User: The target is an NFACT RNA binding domain-containing protein from Lactiplantibacillus plantarum, possibly just one domain of it. Where does my minibinder sit?

Target: HPPFYPASNPPPPATPRRFYTHDHVLVEVGKNSRQNDHLTLTARKDYYWMHAGGEIPGSHVVIHSNHPSEQTLQEAAVLTAYYSKGRQMNRVPVDVLTVGQMRKPKGAKAGLVTFSGPARTITVVPDATLAAELRDQEDIHHDAD

Starting binder: MKIKEFKKDGLTAFDIISDKGEKLYIEIRPQGFLHIYKIEDGITAKMRTADDDPPTEEELKEVVILNHEEFIKEL

A model of the two together, with the target as the first chain:
């Protein structure tokens, strides 16, 4: 029998990816469906929220501002596009809403939320270089391991 | 409240009519998306998913059945 290690304590839950825009606004990007739920359902209702549009699956994204600048919106949209199934597309629509528009329907599995009301759309090009540039260096955990 | 499931253009869809005559149309889209339309307003709500565990069609049907009364009242 190959060693079957009974699960020790589960590893600590992974936390969302953290980015800072050039004008210093925190943007969080979920890594999986459970993080997406937690991020979306616990964030301040007046913060901004993004997800890839056009029926493209992708991470939930929360911008830690209730008055984000145009630069912050553009950079967060690029991150949203990059962390979606549209990563290889030349143009990705990104829906922009507030957290307060989001709801969790009864019986929906992790990662499934609805929103209501009008959504703005920003179309951007996914950009791995920008994503690397904006990534919070503490989030990579190079020094904290 | 009346809910009718049918096929439209290869997609599973629902017509929902409240006792007051309010109407929703819902369709299950590829890759785990719902589109919910209130008759006068176009797309009123969408379901969003990450790509690591997309819902099946059957899971989305269950969400529609469980939530249709709340959808019509909230949207």
């Amino acid at each position: 029998h190959p060693p079957f290690y009974p699960a020790s304590n589960p590893p600590p839950p992974a936390t969302p990816r953290r980015f800072y825009t050039h004008d210093h606004v925190l943007v969080e990007v979920g890594k999986n469906s459970r993080q997406n739920d937690h991020l979306t359902l616990t964030a301040r209702k007046d913060y901004y929220w993004m997800h890839a549009g056009g029926e493209i699956p992708g991470s939930h994204v929360v911008i830690h501002s209730n008055h984000p600048s145009e630069q912050t919106l553009q950079e967060a949209a690029v991150l949203t596009a990059y962390y979606s199934k549209g990563r290889q597309m030349n143009r990705v629509p990104v829906d922009v809403l507030t957290v307060g528009q989001m709801r969790k329907p009864k019986g929906a599995k992790a990662g499934l939320v609805t929103f209501s009301g009008p959504a703005r759309t920003i179309t951007v090009v996914p950009d791995a270089t920008l994503a690397a540039e904006l990534r919070d260096q503490e989030d990579i955990h190079h020094d904290a391991d | 409240m009346k809910i009718k499931e049918f096929k439209k253009d290869g997609l599973t869809a629902f017509d929902i009519i409240s006792d007051k005559g309010e109407k929703l149309y819902i369709e299950i889209r590829p890759q785990g998306f719902l589109h919910i339309y209130k008759i006068e307003d176009g797309i009123t709500a969408k379901m969003r998913t990450a790509d690591d565990d997309p819902p099946t069609e059957e899971e989305l049907k269950e969400v529609v059945i469980l939530n249709h009364e709340e959808f019509i009242k909230e949207l």

Expert: It lies across target strands and loops. Its sheet meets the target's Glu55 to Gly58 loop and Phe115, while its helix meets the target's Pro105 to Lys109 loop. All structures and outcomes here are computed predictions, with no binding measured.

User: What happens with D53Y and P54W?

Expert: The mutant ranks worse than the start. In a binder loop, Tyr53 touches target Lys109 but cannot keep aspartate's salt bridge. Trp54 reaches target Pro57, which binder Gln31 and Phe33 let go. Either edit could be responsible.

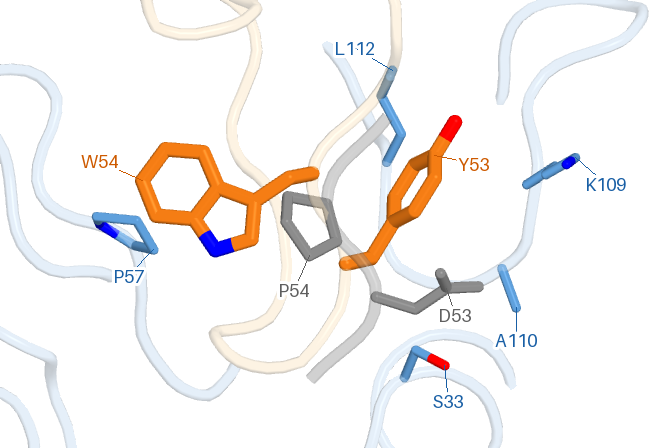
D53Y and P54W near target Pro57 and Lys109, with old side chains gray, new ones orange and target residues blue. Here and below, any dashes link polar atoms that lie close in one sampled model; the text follows the consensus of the predictions, so the two can differ.

User: And A50N?

Expert: It ranks about level with the start. On the binder's fifth strand, alanine and asparagine alike only graze target Pro57 and Gly58, so the amide appears to add little.

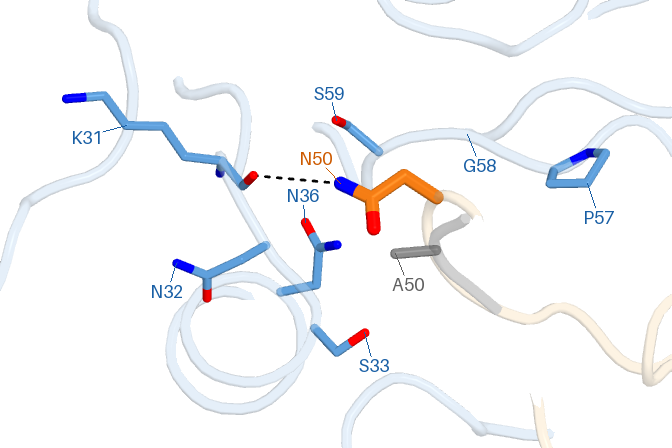
A50N beside target Asn36, Pro57 and Gly58.

User: What about L75F?

Expert: The ranking hardly moves. The binder's last residue rests against target Ser116 either way, and the ring finds no new partner.

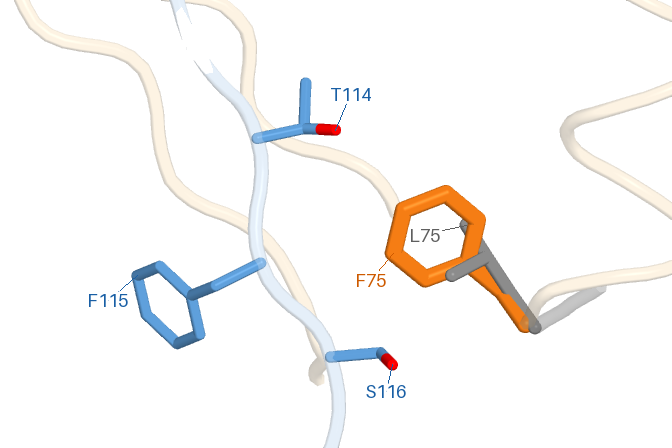
L75F near target Phe115 and Ser116.

User: How do R48K and A50D fare?

Expert: Together they rank worse than the start. Both fifth-strand positions previously just brushed the target. Now Lys48 forms a salt bridge with target Asp95, and Asp50 hydrogen-bonds to target Ser33 and Asn36. Binder Asp52 loses a hydrogen bond to that serine, but the contacts do not clearly explain the decline.

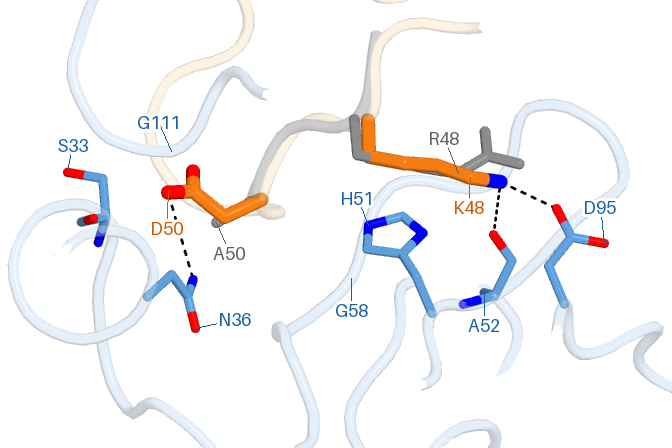
R48K and A50D with target Ser33, Asn36 and Asp95.

User: What do E59Q and E62K do?

Expert: This mutant ranks far better and becomes the current lead. On the binder's helix, Gln59 gives up glutamate's salt bridge to target Lys109, while position 62 goes from no stable contact to skimming target Gly107. The binder shifts, and its Asp51 now pairs with Lys109 and bonds backbone to backbone with target Gly58. Less negative charge may suit this lysine-bearing target loop, though neither edit is tested alone.

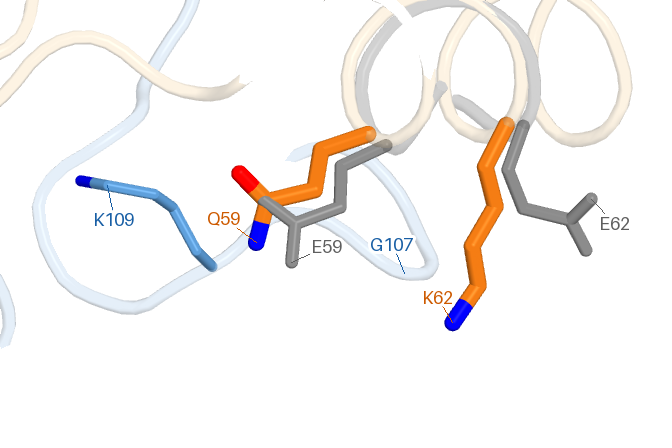
E59Q and E62K near target Gly107 and Lys109.

User: And I26V on that design?

Expert: It ranks far worse. Neither side chain on this third-strand site has lasting target contact, yet binder Gln31 leaves target Glu55, and binder Asp51 loses its salt bridge. The missing methyl group may matter to the binder's own packing.

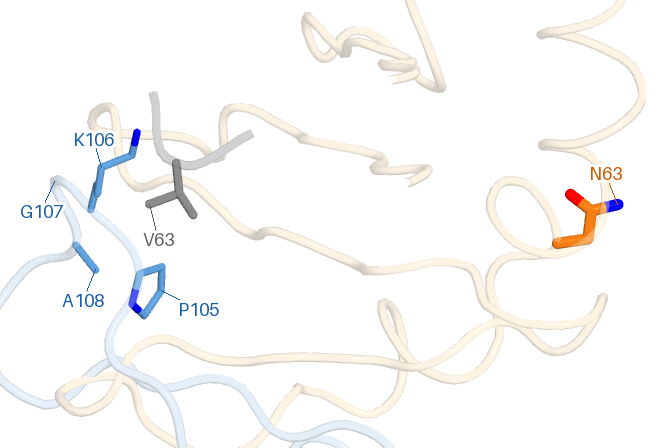
V63N, the edit discussed next, overlaid on the earlier pose near target Pro105 and Ala108.

User: What about V63N with F71R?

Expert: That pair ranks far worse than the current lead, and no reliable placement emerges. On the helix, Val63 had nestled against target Pro105 and Ala108, while Phe71 grazed target Thr114. Polar replacements plausibly spoil a hydrophobic face, but their effects cannot be separated.

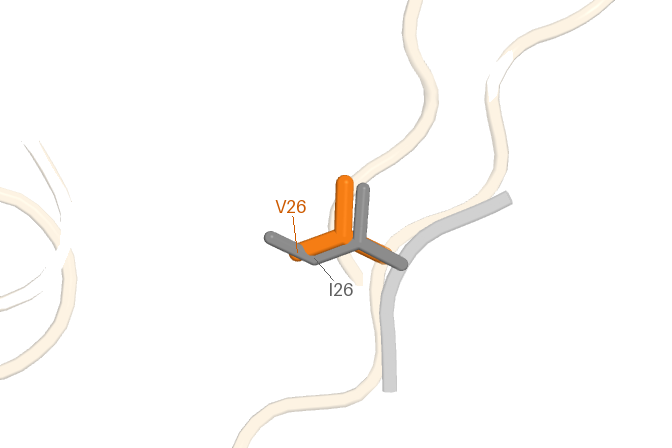
The earlier edit I26V, with no target residue near enough to draw.

User: How about A45S and E74R?

Expert: They rank better, and both enter the current lead. Position 45, on the fifth strand, has no stable target contact before or after. On the helix, Glu74's salt bridge to target Arg103 gives way to Arg74 hydrogen bonds with target Gln101 and Thr114. Arginine's reach may outweigh the nearby like charge, though Ser45 could also contribute.

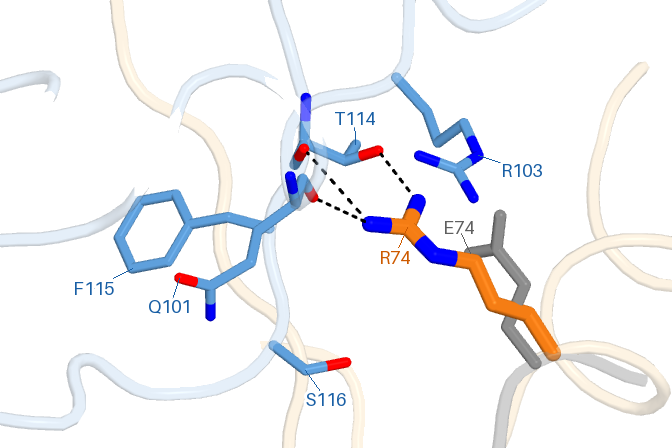
E74R with target Gln101, Arg103 and Thr114.

User: What follows from F33H and R48N?

Expert: The result ranks worse. On the fourth strand, Phe33 covers target Glu55, Ile56 and Pro57, whereas histidine engages only Glu55. Asn48 keeps the backbone pairing with target Phe115 but drops arginine's salt bridge to target Asp95. Either loss could matter.

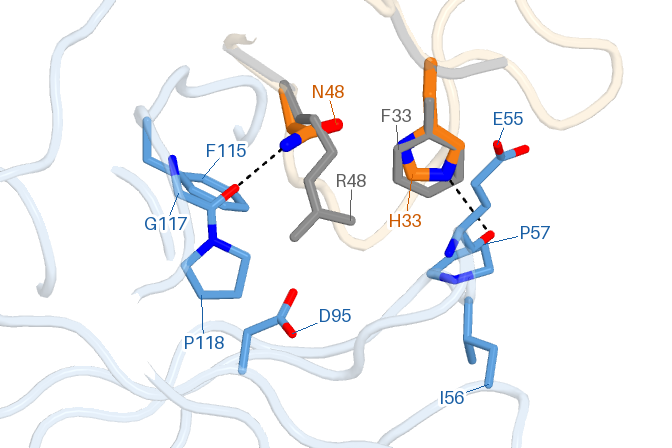
F33H and R48N near target Glu55, Pro57, Asp95 and Phe115.

User: And A50D with D51Y?

Expert: This ranks worse than the current lead, where Ala50 tucks against target Trp49, His51 and Phe115. Asp50 hydrogen-bonds to that histidine but brings negative charge near target Asp95, probably a poor fit. In the adjoining binder loop, Tyr51 gains target Pro57 and forfeits the salt bridge to target Lys109.

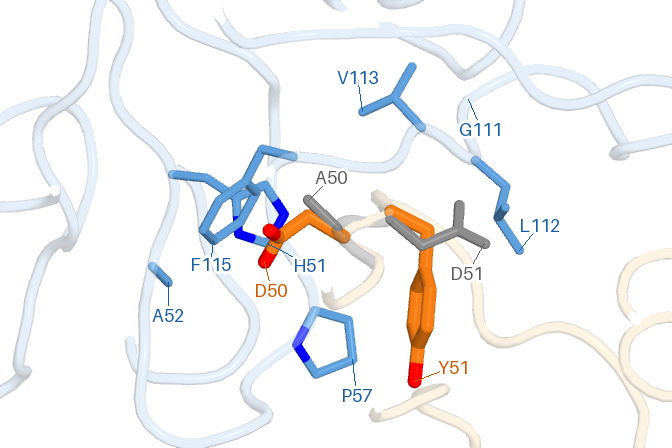
A50D and D51Y with target His51, Pro57 and Phe115.

User: What does R48W do?

Expert: It ranks far worse. Arginine's links to target Asp95 and Phe115 vanish, and tryptophan lies against target Pro57 as the binder repositions. Binder Ala50 also loses its backbone bond to target Val113, suggesting that the bulky ring disrupts the strand pairing.

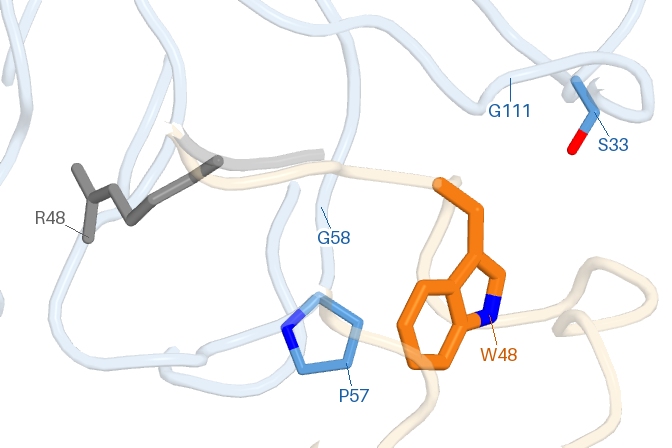
R48W near target Pro57 and Gly58, with the old binder overlaid on the new pose.

User: And R48H with D52L?

Expert: The ranking is essentially unchanged. His48 lacks the salt bridge but retains the pairing with target Phe115 and bonds to target Gly117's backbone. In the loop, Leu52 trades hydrogen bonds with target Ser33 for contact with target Asn32 and Gly58. Binder Asp53 picks up that serine, perhaps compensating.

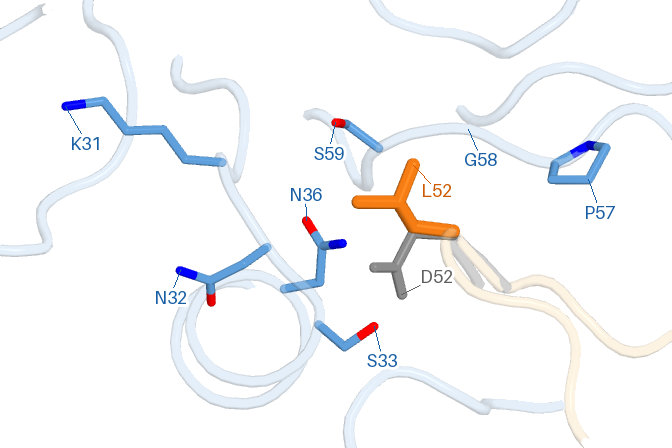
D52L beside target Asn32, Ser33 and Gly58.

User: How does D51H fare?

Expert: It ranks better and joins the current lead. The new histidine keeps aspartate's backbone bonds to target His51 and Gly58 and its contact with target Leu112, exchanging the salt bridge to target Lys109 for packing against target Pro57. Binder Phe33 also reaches target His51. A ring seems to suit this spot; tyrosine makes similar contacts, but its effect is entangled with A50D.

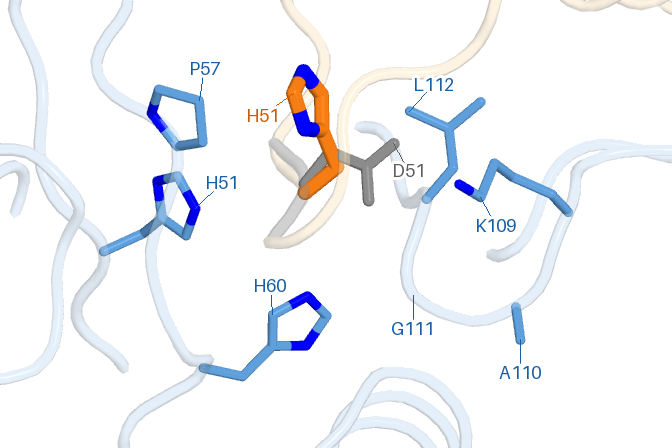
D51H among target His51, Pro57 and Leu112.

User: What about T49S?

Expert: It roughly ties with the current lead. On the fifth strand, threonine leans on target Leu112 and the smaller serine only skims it, so that contact looks dispensable.

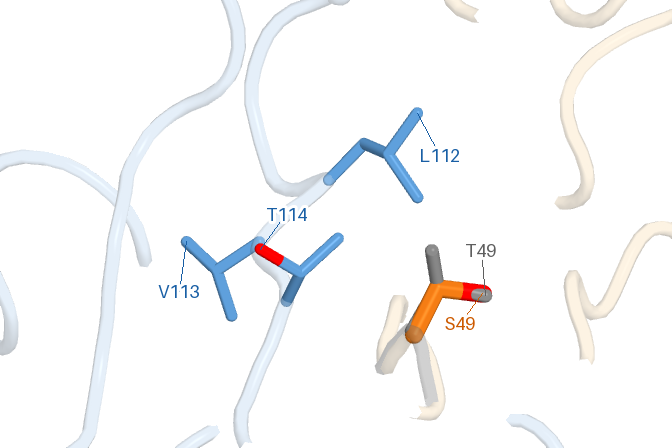
T49S beside target Leu112, Val113 and Thr114.

User: And A50N with L66D?

Expert: The combination ranks worse. Asn50 keeps alanine's contacts and hydrogen-bonds to target His51, which binder Phe33 releases. On the helix, Asp66 loses leucine's packing and backbone bond with target Lys106. That loss is a plausible cause, but A50N was neutral only in the starting pose and may contribute here.

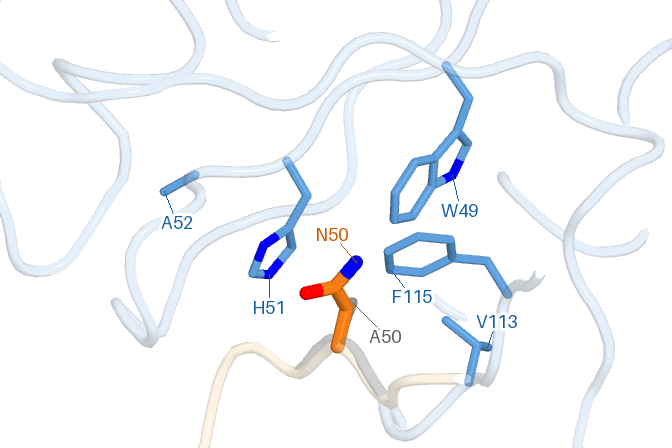
A50N with target Trp49, His51 and Phe115.

User: What comes of Q31N and H35N?

Expert: There is little difference in rank. In its loop, Asn31 preserves contact with target Pro57 and adds a bond to target Glu55's backbone. Position 35, on the fourth strand, only brushes Glu55 either way.

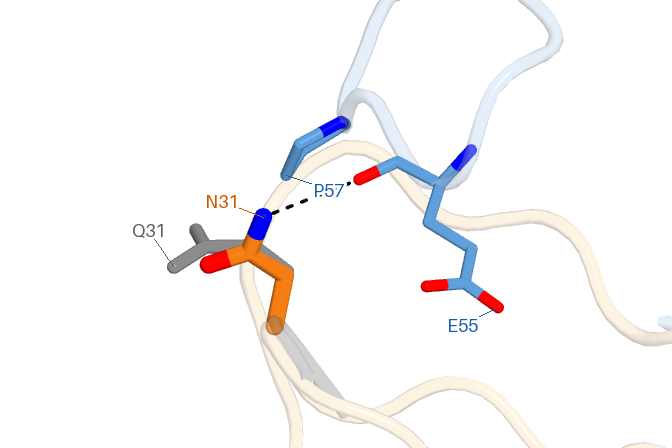
Q31N near target Glu55 and Pro57.

User: And D52Y with R74D?

Expert: They rank about the same as the current lead. Tyr52 exchanges hydrogen bonds to target Ser33 and Asn36 for contact with target Lys85, while binder Asp53 takes over the serine. Asp74 loses arginine's bonds to target Gln101 and Thr114. Either those bonds matter little or the edits offset each other.

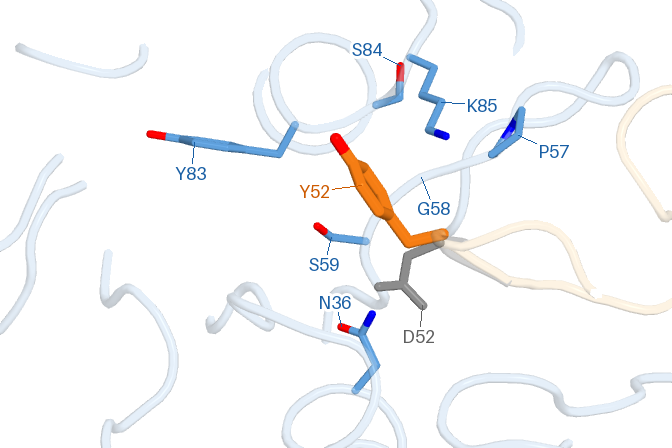
D52Y near target Asn36, Gly58 and Lys85.

User: Which design is best overall?

Expert: The one carrying A45S, D51H, E59Q, E62K and E74R. It ranks far better than the start, with a confidently predicted interface.

Final binder: MKIKEFKKDGLTAFDIISDKGEKLYIEIRPQGFLHIYKIEDGITSKMRTAHDDPPTEEQLKKVVILNHEEFIKRL

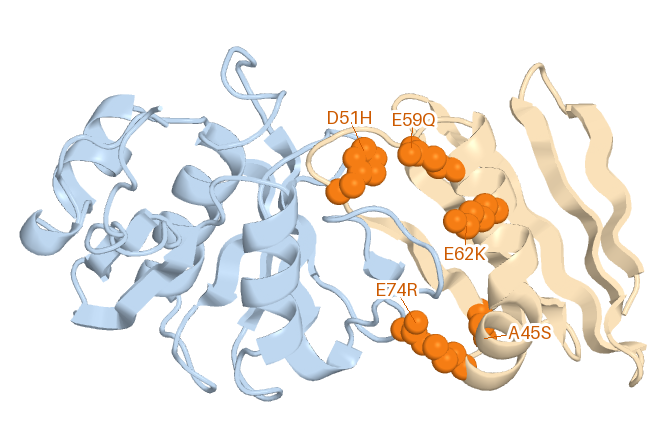
The final complex, with the target pale blue, the binder pale orange and side chains changed from the start as orange spheres.

User: What does this target want from a binder?

Expert: The predictions favor backbone pairing, from binder positions 48, 50 and 51 to target Phe115, Val113 and Gly58 respectively. Arginine suits 48, with histidine apparently tolerated; small alanine suits 50; and histidine outranks aspartate at 51. Around these, they favor hydrophobic contacts: binder Phe33 on target Ile56 and Pro57, binder Val63 on target Pro105 and Ala108, and binder Leu66 along target Lys106. They also favor a less acidic helix, while binder positions 31, 35, 49, 52 and 74 appear to allow alternatives.

They disfavor tryptophan at 48 and trimming Ile26, despite its lack of steady target contact. Aspartate at 50 and polar replacements at 33, 63, 66 or 71 also look risky, although that evidence comes only from paired edits.